Researcher: The target is a SmpA/OmlA domain-containing lipoprotein from the Telluria group: MMRKLTAILLAGALLTACGMPQIHHTQLTALDKGLAPPDVVARLKLEPSVIHNAQADGRTFEFYQYRMNNGMQTDQYLIVFEGAKLVYWGYLDELRKHPDKALAAAAGQVASAVLAVR

The starting binder is a nanobody: QVQLQESGGGLVQAGGSLRLSCAASGSIAGFQFLTWYRQAPGKQREWVATMRRNGKTLYASSVEGRFTLSRDNAKNTVYLQMNSLKPEDTAVYYCNLYKEGEQYWGQGTQVTVSS

Folding the sequences together gives this model.
Amino acid sequence: MMRKLTAILLAGALLTACGMPQIHHTQLTALDKGLAPPDVVARLKLEPSVIHNAQADGRTFEFYQYRMNNGMQTDQYLIVFEGAKLVYWGYLDELRKHPDKALAAAAGQVASAVLAVR
Amino acid sequence: QVQLQESGGGLVQAGGSLRLSCAASGSIAGFQFLTWYRQAPGKQREWVATMRRNGKTLYASSVEGRFTLSRDNAKNTVYLQMNSLKPEDTAVYYCNLYKEGEQYWGQGTQVTVSS
């Protein structure tokens, strides 16, 4: 007469509150301007949640969107490429006020899409 | 662990063409990035071209229009077609696979473009 112990597989029980991927603000020290996108992703060790494209003043920008944990709160964060080279990173509000007018305009164009990401 | 092996390098005259291959020992399906880098003597490693998961390709400005990145998933192989080669393209070329949060590197293949 065999007693079967039911092994409960705990694999796959995911809590959504713990599963949201994010970067930490201290990881920004690994970034250098001029990095290509795969180099940025490798250094951050996370793919962007969304990629946005915008054109302003004949210049094309690509925005990698991340959730950023700054030690106090989490918010949406943007890593910016032009010509496949890292040129800037910051929060949406900072980019929209950036002294480079084309970059600021491009950030304005993607603002609604950025804010729609949970 | 995935191992990468580059081949197809060699000596070519300026204006010529070469096709580099990068064979993987395991599946490249599900890659996040497939990338070629190059390094000339005494210089830092330089990004050349990348394919993202959605198939979009990106090229360094120095090679755009001359180099073409492609793949064959059935053969687990990445290709770099290099046309209109210049002496400035002389370097060791490295294949890189970024998959499941890990990077895999080949040992490199020498490309020498004579004037």

How does it sit on the target?

Modeller: Its F33, in CDR1, lies against target P38 and V41, on a helix. Binder T50 also meets P38, Y98 covers V41 and A42, and framework Y37 hydrogen-bonds to D39. Nearby, binder W47 rests on target A36 and A84. Binder R52 and K56 form salt bridges with target E62, while binder R53 and Q32 engage E47 in a target loop. Numbering runs sequentially along each chain, without an antibody scheme. All structures and outcomes here are computed, not measured.

Researcher: Binder L58, in CDR2, only grazes target P37. Does L to F at position 58 sacrifice binding strength?

Modeller: Yes, predicted strength falls sharply. The mutant has no reliable pose, so there are no new contacts to read. A rigid aromatic ring may simply fit poorly here.

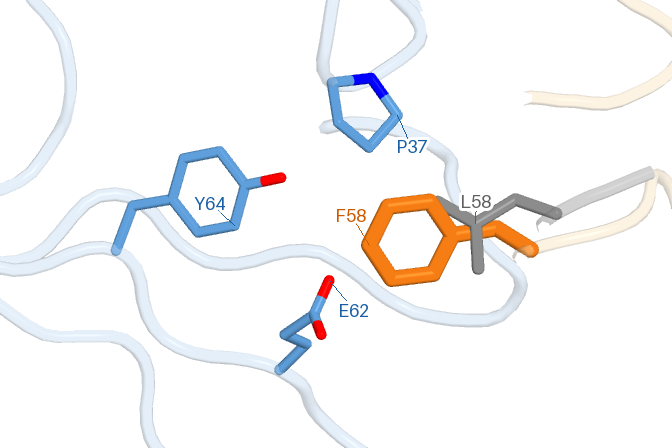
L to F at position 58, with the old side chain gray, the new one orange, and target P37, E62 and Y64 blue. Dashes in these pictures mark polar contacts in a single prediction; only those that persist from model to model count as bonds in the text.

Researcher: Binder N54, also in CDR2, makes no lasting contact. How does N to D at position 54 affect affinity?

Modeller: It probably raises it, according to the prediction, and this mutant becomes the baseline. D54 adds a negative charge but has no steady partner on the target either, so contacts don't explain the gain.

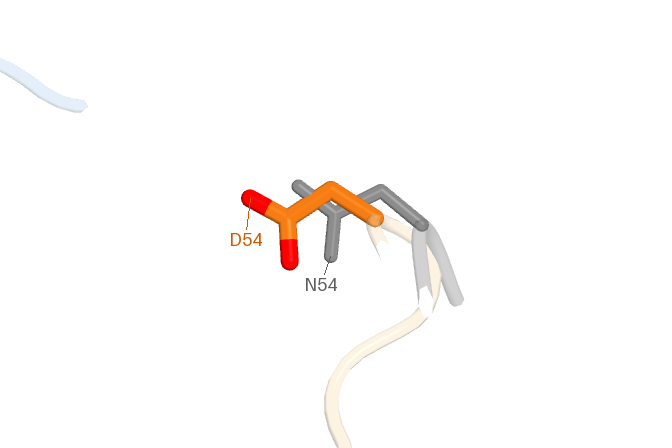
N to D at position 54, with no target residue near enough to draw.

Researcher: In CDR3, Y98 lies on target V41 and A42, while G101 has no stable contact. Suppose I claim that Y to L at position 98, with G to N at position 101, makes a better binder. Do you agree?

Modeller: I agree, it is predicted to bind better, and both changes join the baseline. L98 still covers V41 and A42, and N101 leans on target K45 and hydrogen-bonds to its backbone. Binder Q32 loses its hydrogen bond to target E47. Leucine may suit that small nonpolar patch, or the new bond may help; this pair cannot separate the two.

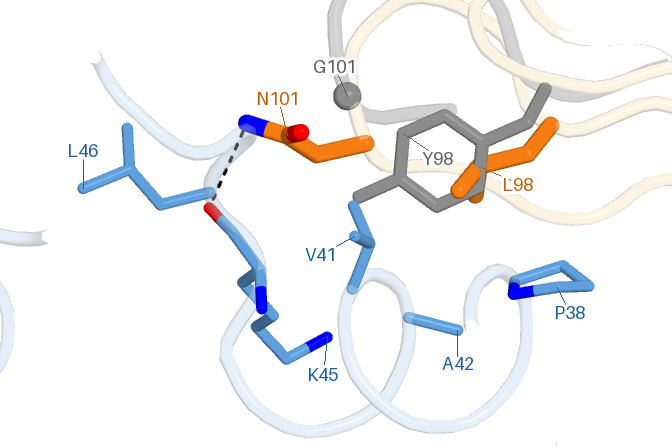
Y to L at position 98 and G to N at position 101, with target P38, V41, A42, K45 and L46.

Researcher: Binder L58 brushes target P37, and N101 bonds to the target's K45 backbone. Does L to M at position 58, with N to A at position 101, outperform the baseline?

Modeller: No, it is predicted to underperform. M58 settles against P37, and A101 still touches K45 but lacks the hydrogen bond. Either change could be responsible.

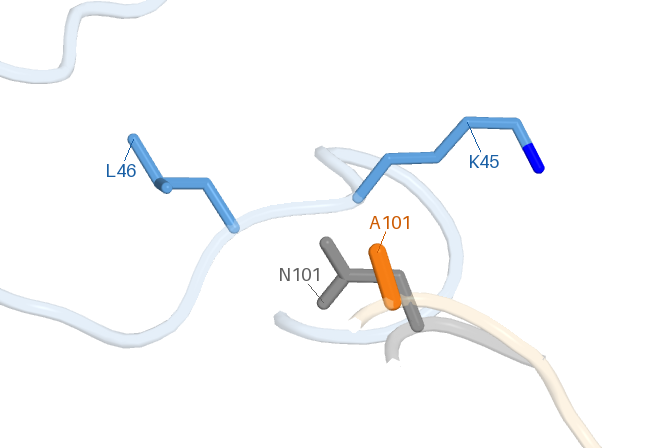
N to A at position 101, with target K45 and L46.

Researcher: Binder F33 rests on target P38 and V41. Should F to K at position 33 go into affinity maturation?

Modeller: No, it seems to undermine modelled binding severely, and no convincing pose emerges. A charged, flexible chain is probably a poor substitute for a ring on this nonpolar surface.

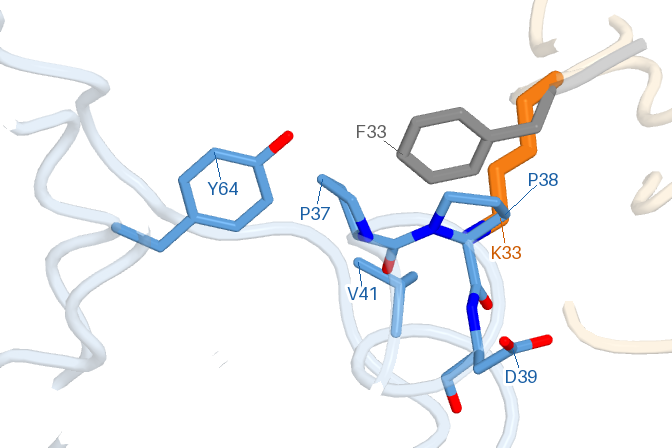
F to K at position 33, overlaid on the earlier pose, with target P37, P38, D39, V41 and Y64.

Researcher: What verdict would you give F to I at position 33, which keeps the residue facing target P38 and V41 hydrophobic?

Modeller: Unfavourable: predicted binding drops steeply, and the binder cannot be placed with confidence. Hydrophobicity alone seems insufficient, perhaps because branched isoleucine lacks the ring's flat face.

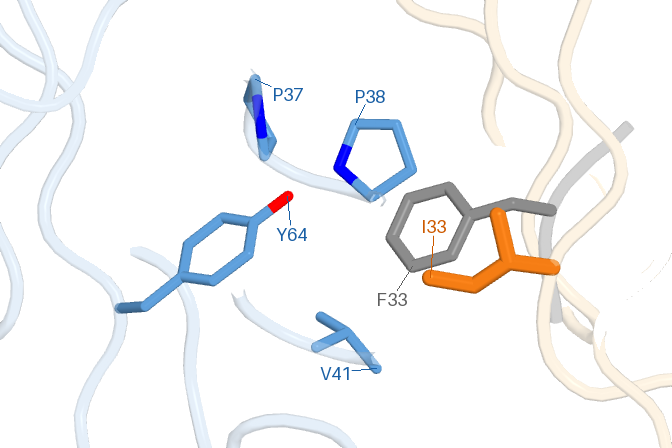
F to I at position 33, with target P37, P38, V41 and Y64.

Researcher: Does F to L at position 33, over those same target residues, sacrifice strength?

Modeller: Yes, a great deal in the prediction, again without a dependable pose. Leucine branches farther from the backbone than isoleucine, so the shared problem is more likely the missing ring.

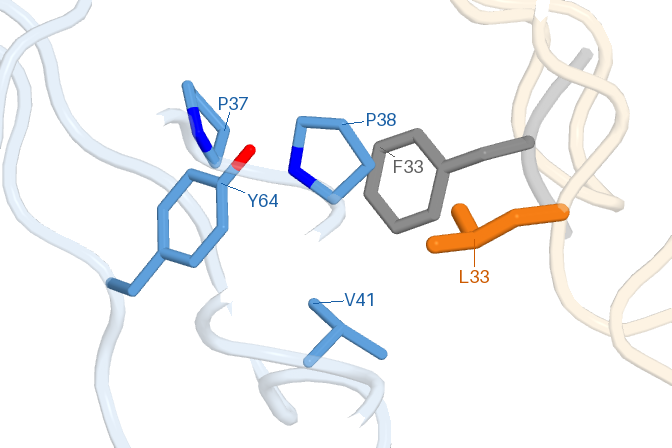
F to L at position 33, with target P37, P38, V41 and Y64.

Researcher: Binder F33 and L98 together cover target P38, V41 and A42. How does F to Y at position 33, with L to K at position 98, affect affinity?

Modeller: It probably lowers it greatly, and the computed pose is uncertain. Tyrosine's hydroxyl and lysine's charge could each be costly to bury against the helix, but neither can be singled out.

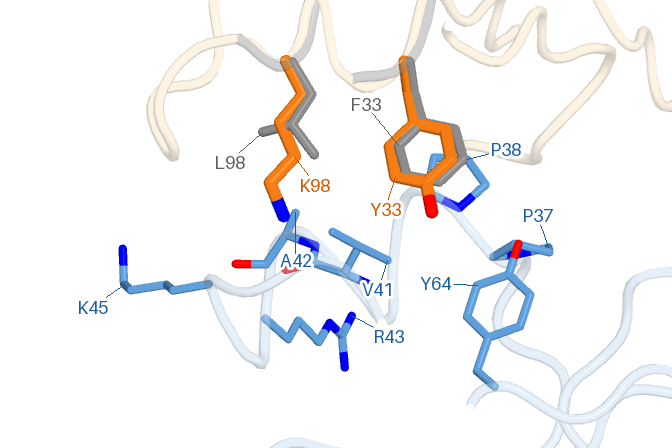
F to Y at position 33 and L to K at position 98, overlaid on the earlier pose, with target residues including P38, V41, A42 and Y64.

Researcher: Binder Q32, in CDR1, lies against target E47. My claim is that Q to L at position 32 beats the baseline. Agree or disagree?

Modeller: Agree, its computed binding is better, and it becomes the baseline. L32 keeps the E47 contact and also reaches target V41. Binder F33 gains target Y64, binder L98 gains E47, and the backbone of binder E100 hydrogen-bonds to E47, though N101 loses its bond to target K45. Leucine plausibly extends the nonpolar cluster around V41 and helps neighbouring residues settle.

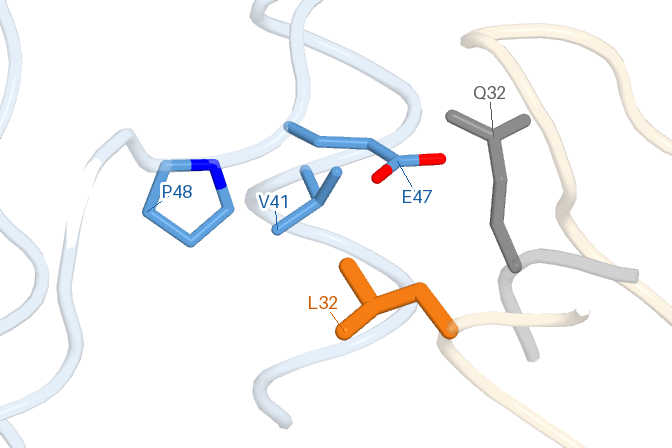
Q to L at position 32, with target V41, E47 and P48.

Researcher: With that leucine on target V41 and E47, does L to E at position 32 outperform the baseline?

Modeller: No, it is expected to bind worse. E32 loses V41 and puts a negative charge beside E47, which probably repels it. Binder F33 also loses target P37 and Y64, and L98 loses E47.

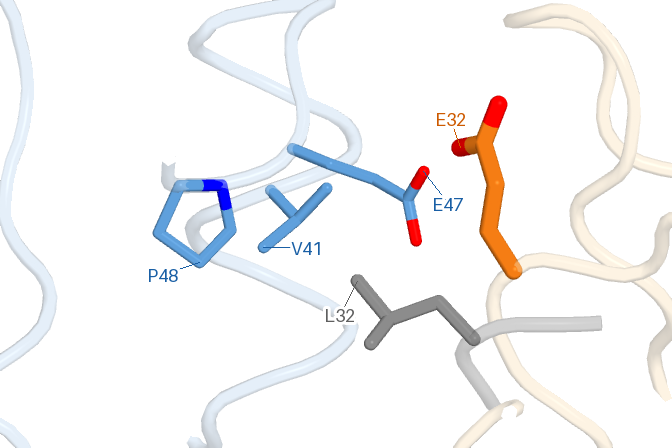
L to E at position 32, with target V41, E47 and P48.

Researcher: Binder R52, in CDR2, touches target I51 and forms a salt bridge with E62. Should R to V at position 52 go into affinity maturation?

Modeller: It is optional: predicted binding seems unaffected, and the baseline keeps arginine. V52 has no persistent contact, and binder L98 loses target A42. The bridge appears dispensable, perhaps because binder K56 also pairs with E62.

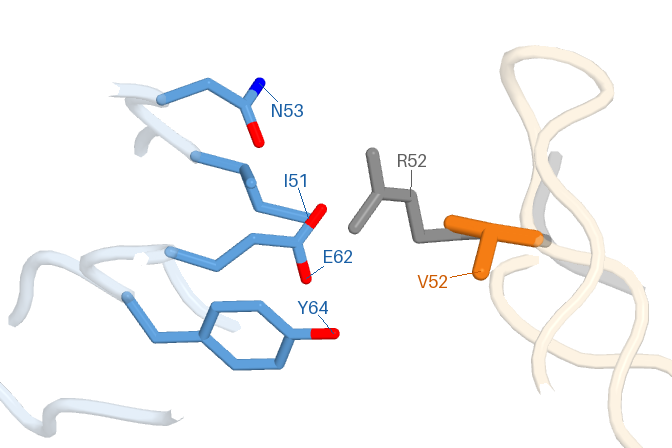
R to V at position 52, with target I51, N53, E62 and Y64.

Researcher: Binder F33 now touches target P37, P38, V41 and Y64. What is your verdict on F to S at position 33?

Modeller: Unfavourable: modelled binding goes far down, leaving no trustworthy pose. Small, polar serine presumably cannot fill the ring's place among the prolines, valine and tyrosine.

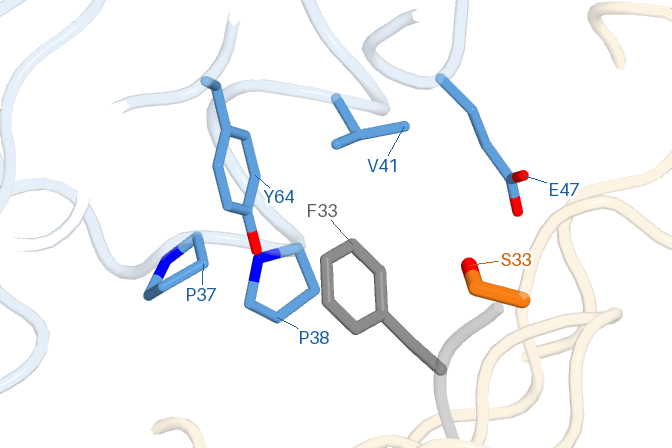
F to S at position 33, with target P37, P38, V41, E47 and Y64.

Researcher: Binder L58 now rests on target P37 and A84, while N101 touches target K45 and L46 and bonds to E47's backbone. Does L to I at position 58, with N to R at position 101, sacrifice strength?

Modeller: Yes, predicted strength falls. I58 keeps both partners, while R101 touches L46 and bonds to K45's backbone instead. Binder W47 gains target P38, but Y37 no longer presses against target D39, nor L98 against E47. Altered branching or arginine's bulk could be unsettling the fit.

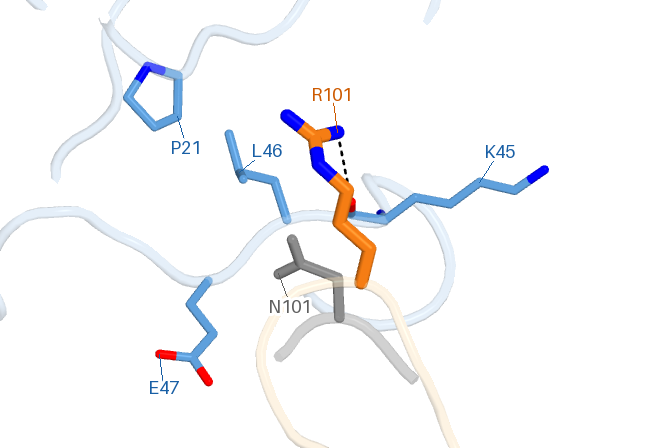
N to R at position 101, with target P21, K45, L46 and E47.

Researcher: How does N to G at position 101 alone affect affinity, given asparagine's contacts with target K45, L46 and E47?

Modeller: It probably leaves predicted affinity unchanged, and N101 stays. Glycine only skims those residues and target A42, and binder L98 loses E47. Asparagine's hydrogen bond therefore seems inessential. That hints that L98 drives the earlier paired gain, and position 58 the losses in its pairs, although the backgrounds and substitutions differ.

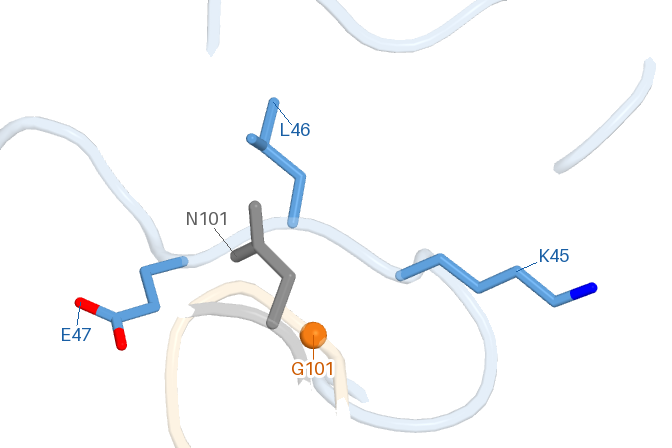
N to G at position 101, with target K45, L46 and E47.

Researcher: Binder T50, in CDR2, sits against target P38. Would you agree that T to L at position 50 makes a better binder?

Modeller: I disagree; it is predicted to bind far worse. L50 reaches target P37 as well as P38, but binder L98 loses target A42 and E47, and binder E100 loses its backbone bond to E47. The extra bulk may lever CDR3 away.

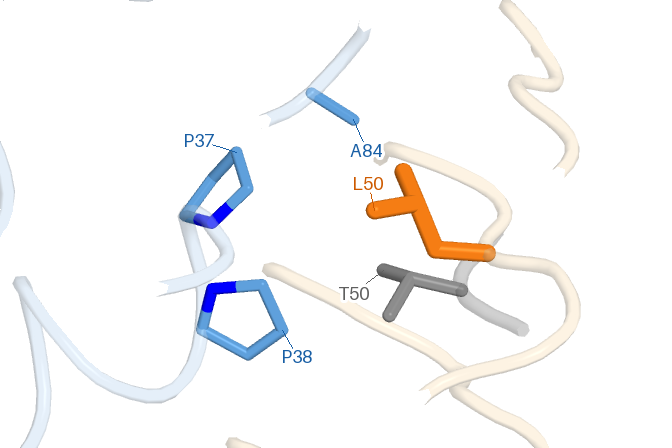
T to L at position 50, with target P37, P38 and A84.

Researcher: Binder L98 covers target V41, A42 and E47. Does L to E at position 98 outperform the baseline?

Modeller: No, it falls far short in the prediction, and the pose shifts. E98 touches target P38 and A42 and bonds to A42's backbone, but binder E100 and N101 lose their bonds to E47, and N101 leaves target L46. A carboxylate probably suits neither the nonpolar patch nor nearby E47.

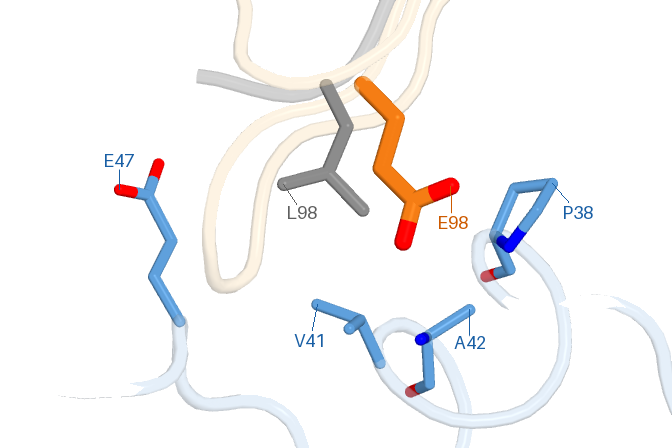
L to E at position 98, with target P38, V41, A42 and E47.

Researcher: Binder L58 lies against target P37 and A84. Should L to K at position 58 go into affinity maturation?

Modeller: No, it seems to weaken computed binding greatly. K58 keeps A84 and forms a salt bridge with target E62, but loses P37. An added charge pair apparently cannot replace leucine's fit.

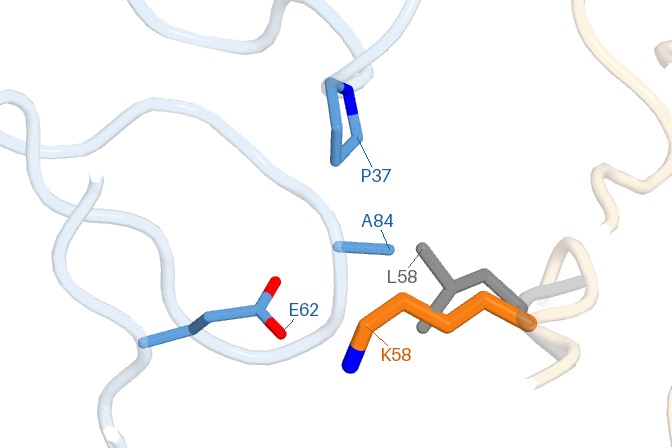
L to K at position 58, with target P37, E62 and A84.

Researcher: Which design is best overall?

Modeller: The one carrying Q to L at position 32, N to D at position 54, Y to L at position 98 and G to N at position 101. It is predicted to bind far better than the start, with a confidently modelled interface: QVQLQESGGGLVQAGGSLRLSCAASGSIAGFLFLTWYRQAPGKQREWVATMRRDGKTLYASSVEGRFTLSRDNAKNTVYLQMNSLKPEDTAVYYCNLLKENEQYWGQGTQVTVSS

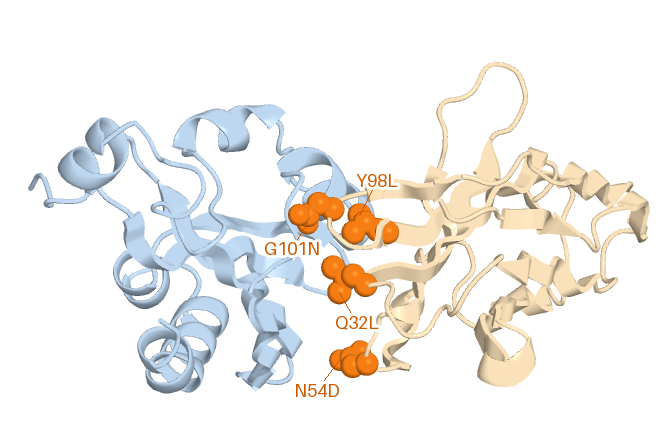
The final complex, with the target pale blue, the binder pale orange and the changed side chains as orange spheres.

Researcher: What does this target want from a binder?

Modeller: The predictions favour closely fitted nonpolar side chains over target P37, P38, V41 and A42. On the binder, that means phenylalanine at 33, leucines at 32, 58 and 98, and compact threonine at 50. Aspartate at 54 is favoured for unclear reasons, while positions 52 and 101 tolerate valine and glycine respectively. Binder Y37, W47, R53, K56, E100 and Q103 also make contact, but their importance is untested.

The predictions argue against removing the ring at 33, adding bulk at 50, replacing leucine at 58, or placing acids at 32 or 98 near target E47. A new salt bridge or hydrogen bond is not expected to make up for disturbing the nonpolar fit.